# Reading a Nanobody Interface on YycN

## The site and the starting binder

Let's begin with a single glutamate. It sits in a loop at the end of a mostly greasy strand, and the binder's second loop wraps around it. The target is YycN, a putative N-acetyltransferase from Acidithiobacillus, and the sequence may be one domain of it.

Target sequence: MIDPIHKISYVAMPAEYISSFTAALIKHHSTQLRQAMNCSEEMAQLITMQQIQELQKKKHEPSHQYLVAAQWQRDIIGGAWYYAPPKQVAILQWLMIEPAFQGQGHGKRLLAHVIAQSCSAESVGLALHVFIANHKSVSLYEGMGFSDVGKEMYLTW

The binder is a nanobody, numbered here sequentially along its chain.

Starting binder: QVQLVETGGGLVQAGGSLRLSCVASGGSSDWTPTGWFRQAPGKERDFVAGIGYFTDNTYYQDSVKGRFTISRDNAKNTVYLQMNSLKPEDTAVYYCKAAKEGPGGNGDFIDVWGRGTLVTVSS

Predicted starting complex, target first:
Amino acid sequence: MIDPIHKISYVAMPAEYISSFTAALIKHHSTQLRQAMNCSEEMAQLITMQQIQELQKKKHEPSHQYLVAAQWQRDIIGGAWYYAPPKQVAILQWLMIEPAFQGQGHGKRLLAHVIAQSCSAESVGLALHVFIANHKSVSLYEGMGFSDVGKEMYLTW
Amino acid sequence: QVQLVETGGGLVQAGGSLRLSCVASGGSSDWTPTGWFRQAPGKERDFVAGIGYFTDNTYYQDSVKGRFTISRDNAKNTVYLQMNSLKPEDTAVYYCKAAKEGPGGNGDFIDVWGRGTLVTVSS
Repeated sequence: MIDPIHKISYVAMPAEYISSFTAALIKHHSTQLRQAMNCSEEMAQLITMQQIQELQKKKHEPSHQYLVAAQWQRDIIGGAWYYAPPKQVAILQWLMIEPAFQGQGHGKRLLAHVIAQSCSAESVGLALHVFIANHKSVSLYEGMGFSDVGKEMYLTW
Repeated sequence: QVQLVETGGGLVQAGGSLRLSCVASGGSSDWTPTGWFRQAPGKERDFVAGIGYFTDNTYYQDSVKGRFTISRDNAKNTVYLQMNSLKPEDTAVYYCKAAKEGPGGNGDFIDVWGRGTLVTVSS
């Protein structure tokens, strides 16, 4: 008998969703930066695009970049973008579960999948970024064994 | 403060149809209705149908597939559930759910629920 939780599988992100998944990353990150820095939308978008360009430069090194999708009943419901080189700390770049499926543990299971895949790829840990205002995600990550290593601080005018 | 208003519930005979609507109003414009859940007496709240944020897919629980259709009107910030070929086992309180981007990275969202609308399907 298959447990309903085991209806989720993890596959390579289908090409047709990559553009919209990336657009969701840009929109979400830009919104959070605007709120966190109390800056204009234009400034937040500029900073977000600069950060994405830095990640895309690493994407021209295609080794160890992974874009995985969570699939429920043959439908894509979320995904994660991560970098997992051997002998280095892996980096979770982006993770998202469709809002319609949130609150059911799918995000935690997808993150656990990324951790397991990074370990199998012989990475030595996993790092991520989370805005400090996101107390729920911070608590989740701490419960999974993540620890703070520093703060990123801004002064705007 | 955001409010979700469900309409369209009621009493209907088996084989009939109903159309539920859910409008998100008030609060910030960032709230987007994402789907429908239902709760029958003595049971847990179950997923019925949803619309994707980045996929733009429609999603259906197996028991309603082919009978129910979810749609969205972004201009009215409204989501609809067209329920056809209704069965007594579809009797439940139907809840609309909306989401907005949460305070933090990695695709976190904040949810709000409507008060629900009762659908009763008689044999």

That glutamate is Glu98 of the target. In the starting model, binder residues Tyr53, Phe54 and Thr55, all in CDR2, hydrogen-bond to it through their backbones, and Thr55 adds a side-chain bond. Around it lie the target's Tyr17, Phe21 and Ala24 on a helix, Met96 on the strand, and Pro99 and Ala100 at the start of another helix. CDR3 reaches across to His28, Gln102 and Asn134.

All of this is computed, structures and outcomes alike; nothing has been measured at the bench.

## CDR3 at the helix, CDR2 at the glutamate

Trial 1 puts E101A, N106L and D108S into CDR3 together, and the set is predicted to weaken binding to the target. The starting design remains the best design so far. Before, Glu101 packs against His28, Asn106 hydrogen-bonds to Tyr141, and Asp108 lies on Asn134. Afterwards the model settles on no reliable arrangement. Losing polar groups beside polar partners may be the reason, but the three substitutions can't be separated.

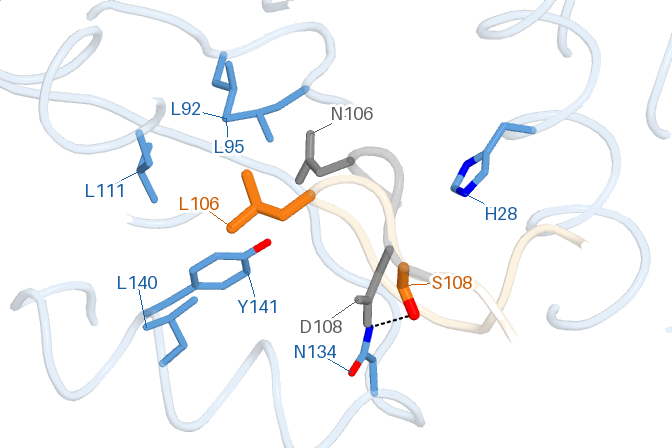
Close-up of N106L and D108S, old side chains gray and new ones orange, with target residues including His28, Asn134 and Tyr141 in blue. Here and below, any dashes link polar atoms that lie close in one sampled model; only those that persist from model to model count as bonds in the text.

Trial 2 is F109R, also in CDR3. The log entry would read: predicted equivalent to the best design so far, which stays in place. Phe109 packs on Met96, Pro99 and Gln102; Arg109 keeps only Gln102. Elsewhere, Thr34 gains Pro99 and Phe54 gains Met13 and Tyr17, while Glu101 loses His28 and Gly107 loses its backbone bond to Gln102. Perhaps a long polar chain is tolerated because Gln102 is itself polar.

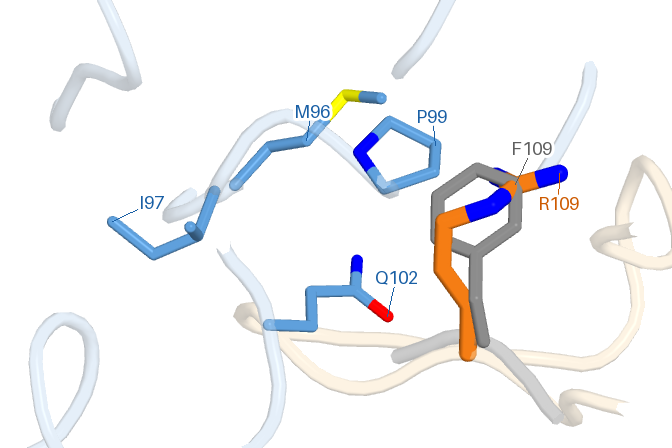
Close-up of F109R with the target's Met96, Ile97, Pro99 and Gln102.

Trial 3 moves to CDR2 with G52I, Y53M and T55N. A note on this set: affinity for the target is predicted to fall by a large margin, so the starting design is kept. Tyr53 had packed on Ala24, Met96 and Pro99, Thr55 on Tyr17 and Ile76, and both held Glu98. Gly52 only grazed that glutamate. No dependable pose replaces this. Extra bulk at Gly52 could disturb the loop, though nothing here isolates it from the other two.

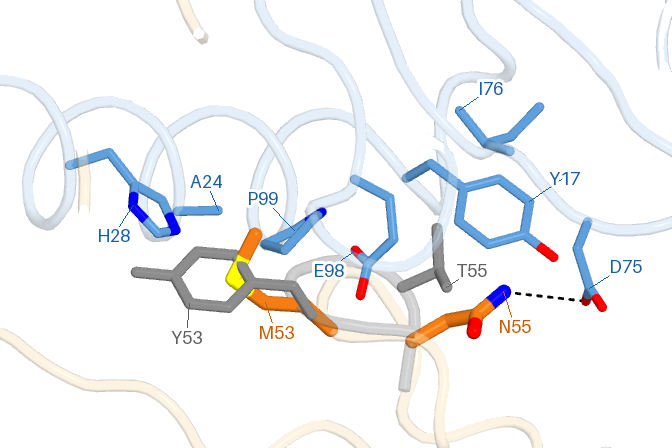
Close-up of Y53M and T55N with target residues including Tyr17, Ala24, Ile76, Glu98 and Pro99.

## The CDR3 tip, one residue at a time

In trial 4, D108S goes in alone, and the variant's affinity probably stays about level with the best design so far, which is unchanged. Asp108 packs on Asn134. The shorter, uncharged Ser108 makes only glancing contact with His28, Gln32, Gln102 and Asn134. Meanwhile the side chain of Asn106 picks up a hydrogen bond to the backbone of Leu95, which may offset what is lost.

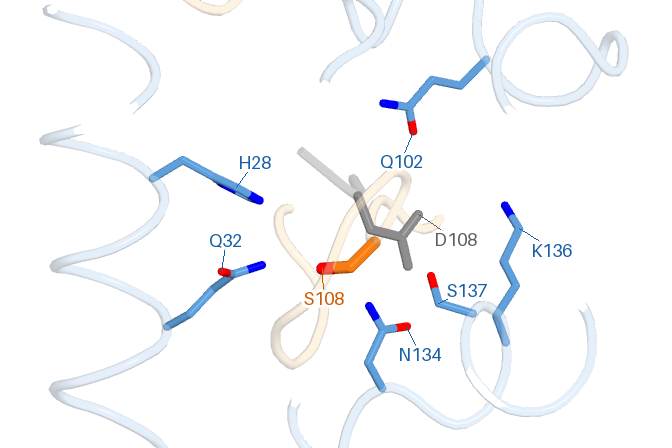
Close-up of D108S with target residues including His28, Gln32, Gln102 and Asn134.

Trial 5 is G105V. Relative to the best design so far, the predicted interaction is neither clearly stronger nor weaker, and the glycine stays. Gly105 brushes His28, Phe131 and Asn134. Val105 packs on His129 and Phe131 instead. So there is room for a modest hydrophobic side chain, but the added contact seems to buy little.

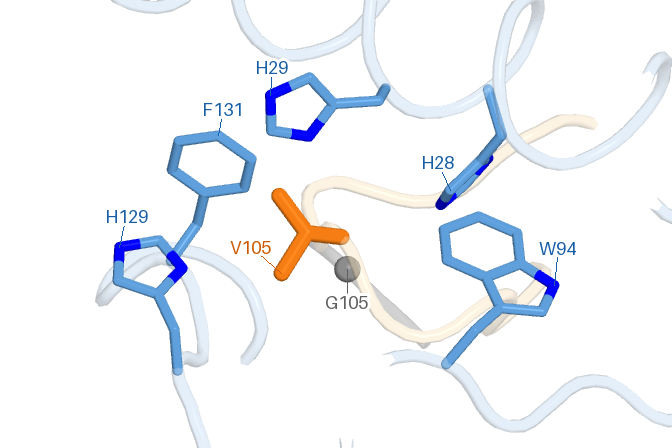
Close-up of G105V with target residues including His28, His129 and Phe131.

Trial 6 tries the same position with G105S. With this substitution the interaction is, by prediction, essentially undisturbed, and again nothing is carried forward. Ser105 rests on Phe131, where glycine had only a light touch. A small polar side chain fits here as well as valine does, which suggests that this spot is permissive of modest size.

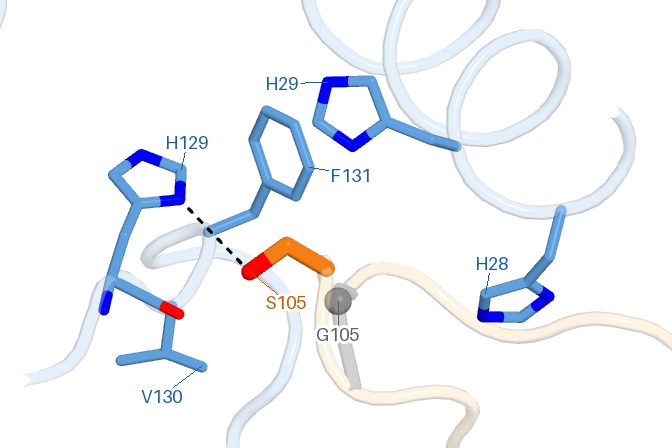
Close-up of G105S with target residues including His28, His129 and Phe131.

Trial 7 returns to the aromatic with F109N, expected to leave binding to the target about as it is. The best design so far stands. Asn109 gives up the packing on Met96, Pro99 and Gln102 and merely skims Gln102 and Lys136. Backbone bonds from Gly102 to Gln32 and from Gly107 to Gln102 vanish too. In return, Thr34 packs on Pro99, Phe37 on Gln104, and Glu101 forms a salt bridge with Lys27. Those gains may balance the losses.

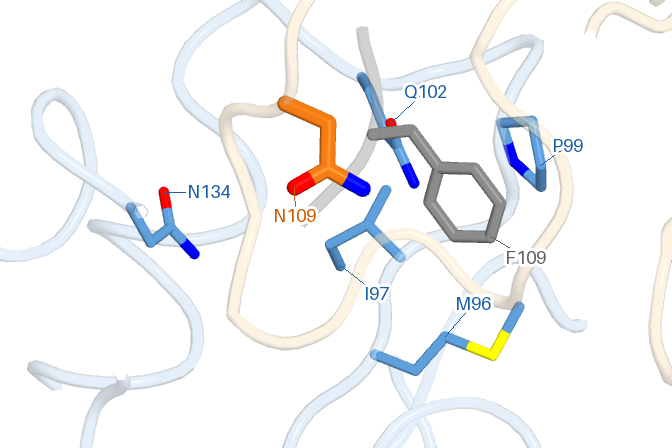
Close-up of F109N with target residues including Met96, Pro99, Gln102 and Asn134.

Trial 8 is G102M, and its log line reads: predicted equivalent, best design so far unchanged. Gly102 offers a backbone hydrogen bond to Gln32. Met102 finds no lasting contact with the target at all. If losing that bond costs so little in the model, it probably contributes little, and the long side chain appears to be accommodated without helping.

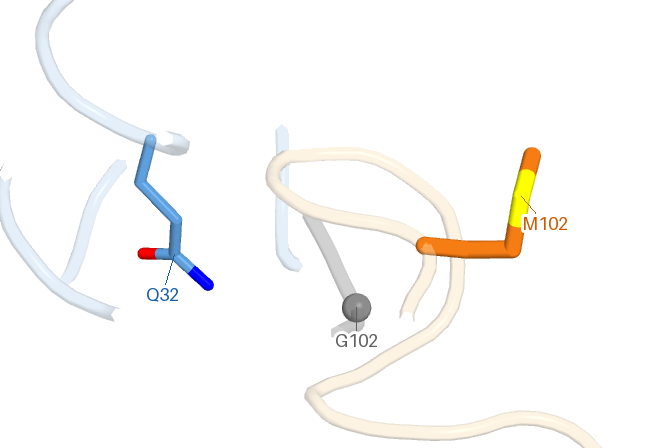
Close-up of G102M with the target's Gln32.

## Back to the glutamate, then the CDR3 rim

Trial 9 combines G52L and F54L in CDR2 with G107Q in CDR3. A note on the trio: it is predicted to weaken affinity for the target, and it is dropped. Phe54 had packed on Ser20, Phe21, Met96 and Glu98, with backbone bonds to Ser20 and Glu98. Gly107 had a backbone bond to Gln102. The new arrangement is too uncertain to read. Bulk replacing two glycines is a plausible problem, but no single change can be blamed.

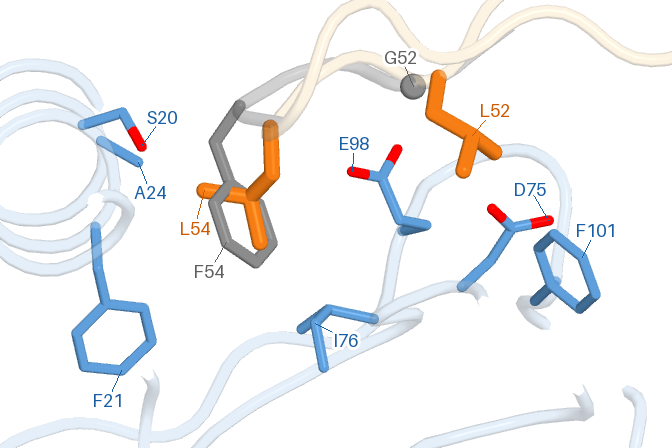
Close-up of F54L and G52L with target residues including Ser20, Phe21, Ala24 and Glu98.

Trial 10 brings G50Y in CDR2 together with P103S and N106R in CDR3. The variant's affinity probably sinks far below the best design so far, which is still the starting one. Gly50 sits lightly by Ala100, Pro103 packs on Ala133 and shares a backbone bond with Asn134, and Asn106 bonds to Tyr141. None of this survives as a trustworthy pose. Tyrosine is a great deal of bulk to place where glycine was, yet the cause remains shared.

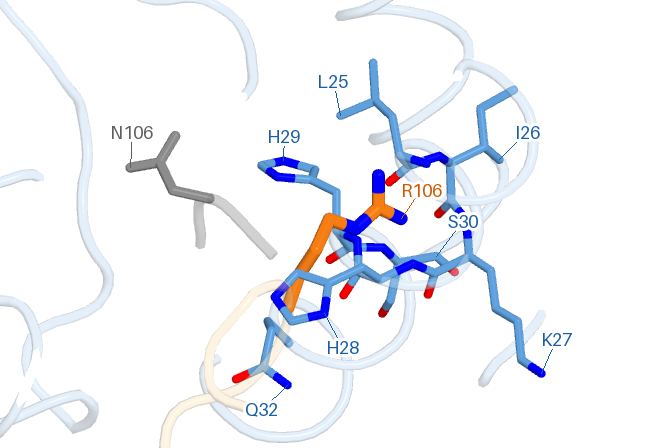
Close-up of N106R, laid onto the earlier design's pose, with target residues including Lys27, His28, His29 and Gln32.

Trial 11 is F109L. Relative to the best design so far, it is predicted to make the interaction with the target weaker, so Phe109 is kept. This is a puzzle: arginine and asparagine both held level here, and leucine, which is greasy like phenylalanine, does not. The model gives no firm placement for Leu109, so the contacts don't explain the drop.

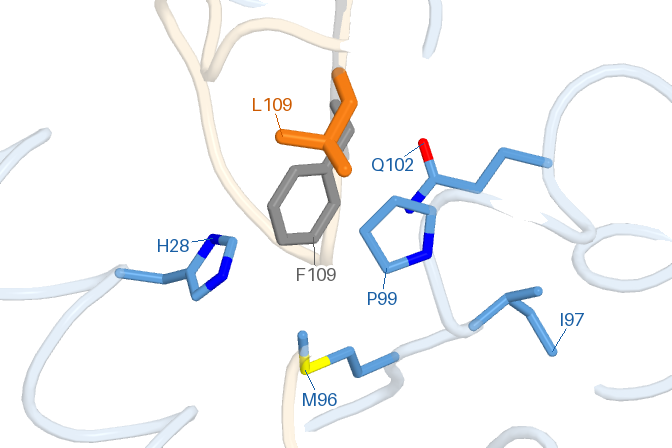
Close-up of F109L with target residues including His28, Met96, Pro99 and Gln102.

Trial 12 is N106D, a single substitution in CDR3. With it, the interaction is predicted to be reinforced, and Asp106 is carried forward into a new best design so far. Asn106 had bonded to Tyr141; Asp106 instead packs on Phe131. That contact alone hardly accounts for the gain. One possibility is the added negative charge, since His28 and His29 lie nearby and can carry positive charge.

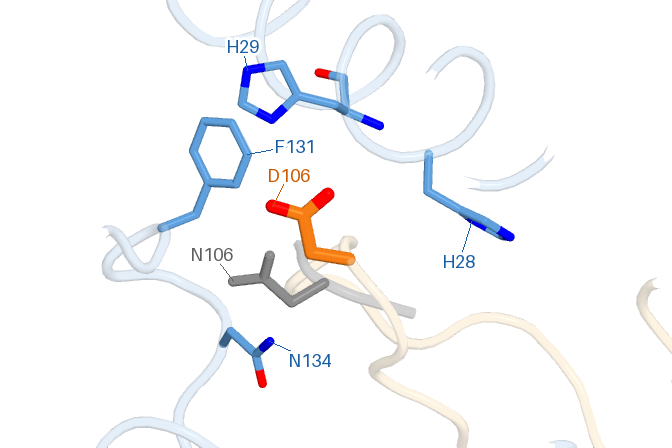
Close-up of N106D, the old binder laid onto the new pose, with the target's His28, His29, Phe131 and Asn134.

## The greasy pocket beside Glu98

Trial 13 builds on that design with Y53L and F54I in CDR2 and G105S in CDR3. Together they are predicted to strengthen binding to the target, and all three are carried forward. Leu53 keeps the packing on Pro99 and the backbone bond to Glu98. Ile54 also keeps its backbone bond to Glu98, and now lies against Ser20, Phe21 and Ala24. Thr55 gains Tyr17 and Phe21. Ser105 trades a backbone bond to Asn134 for light touches. Compact aliphatic side chains may suit this greasy pocket, but the credit is shared.

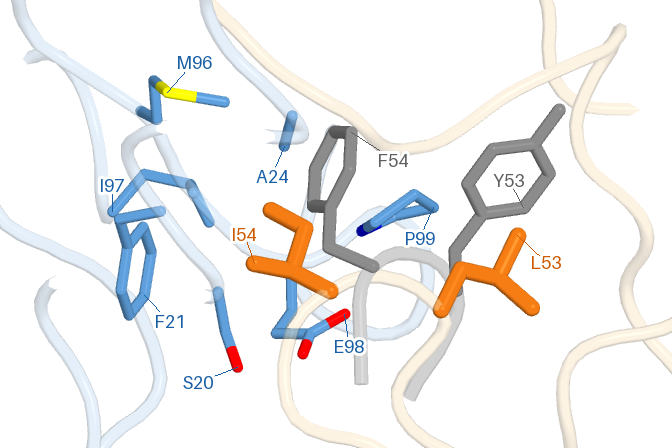
Close-up of F54I and Y53L with target residues including Phe21, Ala24, Glu98 and Pro99.

Trial 14 adds I51P, S105P and F109V. The log entry: predicted worse, and the best design so far stands. Pro51 grazes Ala100 just as Ile51 did. Pro105 packs on Leu95. Val109 retains Gln102 but loses Phe109's packing on His28 and its backbone bond to Lys136. Ile54 also lets go of Phe21 and Ala24. Two rigid prolines may shift the loops, though the trial can't say which substitution matters.

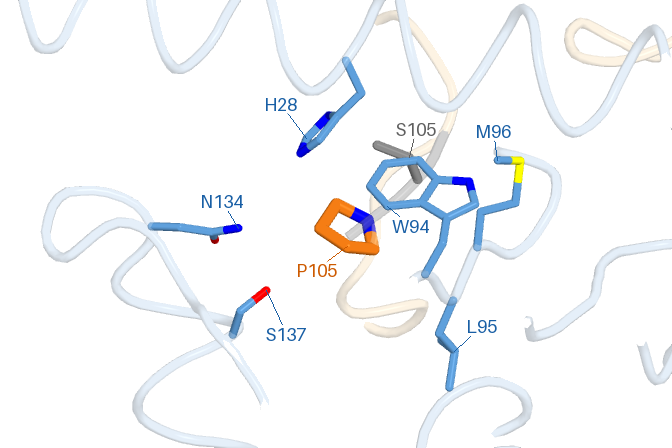
Close-up of S105P with target residues including His28, Leu95, Met96 and Asn134.

Trial 15 is I54L, G107S and D108N. A note on this one: affinity for the target is predicted to drop severely, and the set is discarded. Ile54 had its pocket and Glu98; Gly107 made light contacts; Asp108 packed on Asn134 and bonded to it through its backbone. No clear pose follows. Asp108 tolerated serine earlier, in another background, so the loss may well lie elsewhere or in the combination.

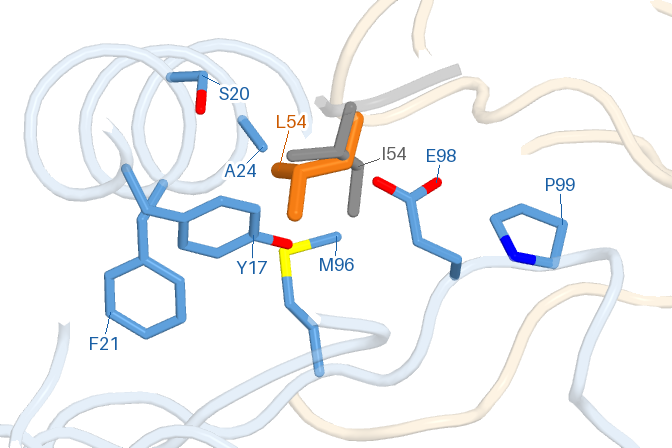
Close-up of I54L with target residues including Ser20, Phe21, Ala24 and Glu98.

## CDR1 on the helix start, and residue 54 again

Trial 16 is T34L in CDR1. The variant's affinity probably rises above the best design so far, and Leu34 is carried forward. Thr34 packs on Ala100 alone; Leu34 covers both Pro99 and Ala100. Elsewhere, Asp108 gains a hydrogen bond to His28. The likely reason is simple: a larger, fully greasy side chain suits a nonpolar patch.

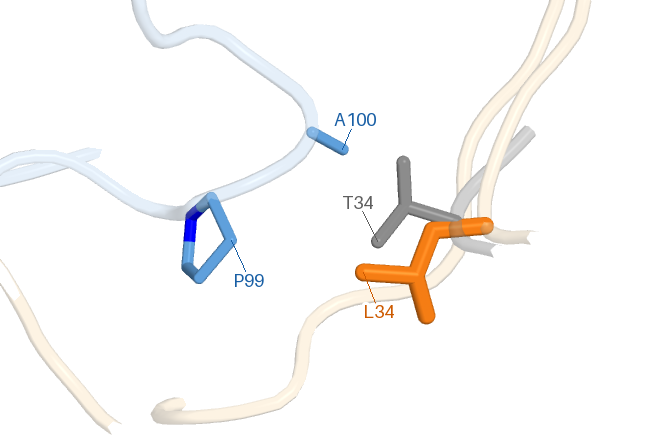
Close-up of T34L with the target's Pro99 and Ala100.

Trial 17 is I54F, which restores the original aromatic in the improved background. Relative to the best design so far, the interaction is predicted to be weaker, and Ile54 stays. Phe54 keeps Phe21, Ala24, Glu98 and Pro99 and adds Met96, but loses Ser20. The whole pose shifts, and Tyr59 no longer packs on Ile76. The bulkier ring may fit less easily now that its surroundings have changed.

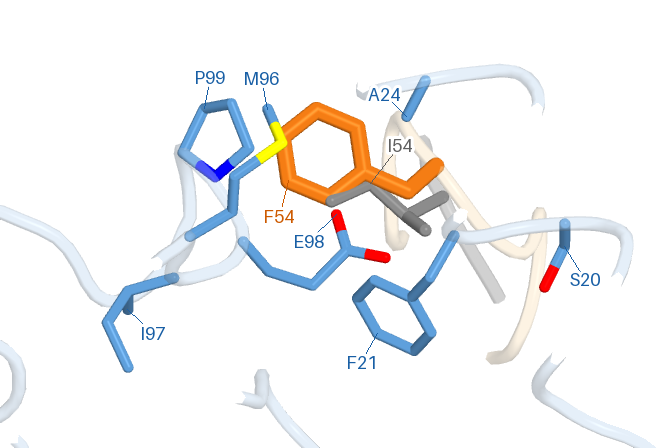
Close-up of I54F with target residues including Ser20, Phe21, Ala24, Met96 and Glu98.

The overall best is therefore the design from trial 16, carrying T34L, Y53L, F54I, G105S and N106D. It is predicted to bind far better than the start.

Final binder: QVQLVETGGGLVQAGGSLRLSCVASGGSSDWTPLGWFRQAPGKERDFVAGIGLITDNTYYQDSVKGRFTISRDNAKNTVYLQMNSLKPEDTAVYYCKAAKEGPGSDGDFIDVWGRGTLVTVSS

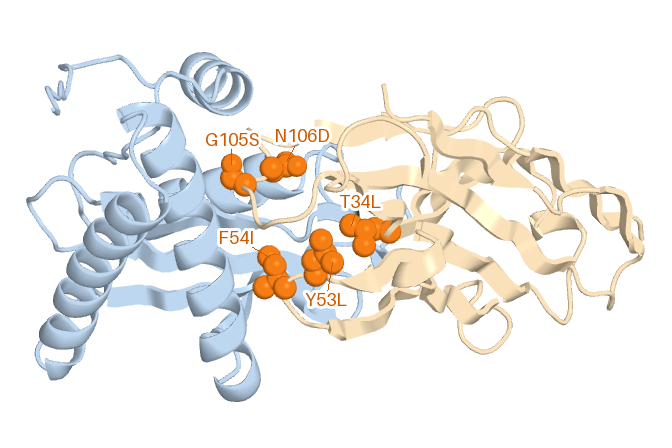
The whole final complex, target pale blue and binder pale orange, with the side chains that differ from the start as orange spheres.

## What this target wants from a binder

The predictions favor a greasy CDR2 and CDR1 surface around a well-held Glu98. At 34, leucine against Pro99 and Ala100 helps on its own. At 53 and 54, leucine and isoleucine entered together with Ser105, so their separate worth is unknown. Still, returning 54 to phenylalanine costs predicted affinity, and leucine at 54 appears only in losing sets. Keep the backbone bonds from 53, 54 and 55 to Glu98, and Thr55's side-chain bond as well.

In CDR3, a small acidic residue at 106 is favored; leucine and arginine there were tried only in losing company. Position 105 accepts valine or serine, while proline is suspect. At 109, phenylalanine is the safe choice: arginine and asparagine hold level, leucine loses, and valine is untested alone. Methionine at 102 and, in the starting background, serine at 108 change little.

Be wary of bulk at glycines 50 and 52, and of substitutions at Gly107, though each was seen only in combination. Finally, Phe47 on Trp72 and Phe101, Tyr59 on Asp75 and Ile77, and Lys97 on the backbone of Pro99 and Gln102 span much of the modelled interface. They were never varied, so keeping them is the cautious choice.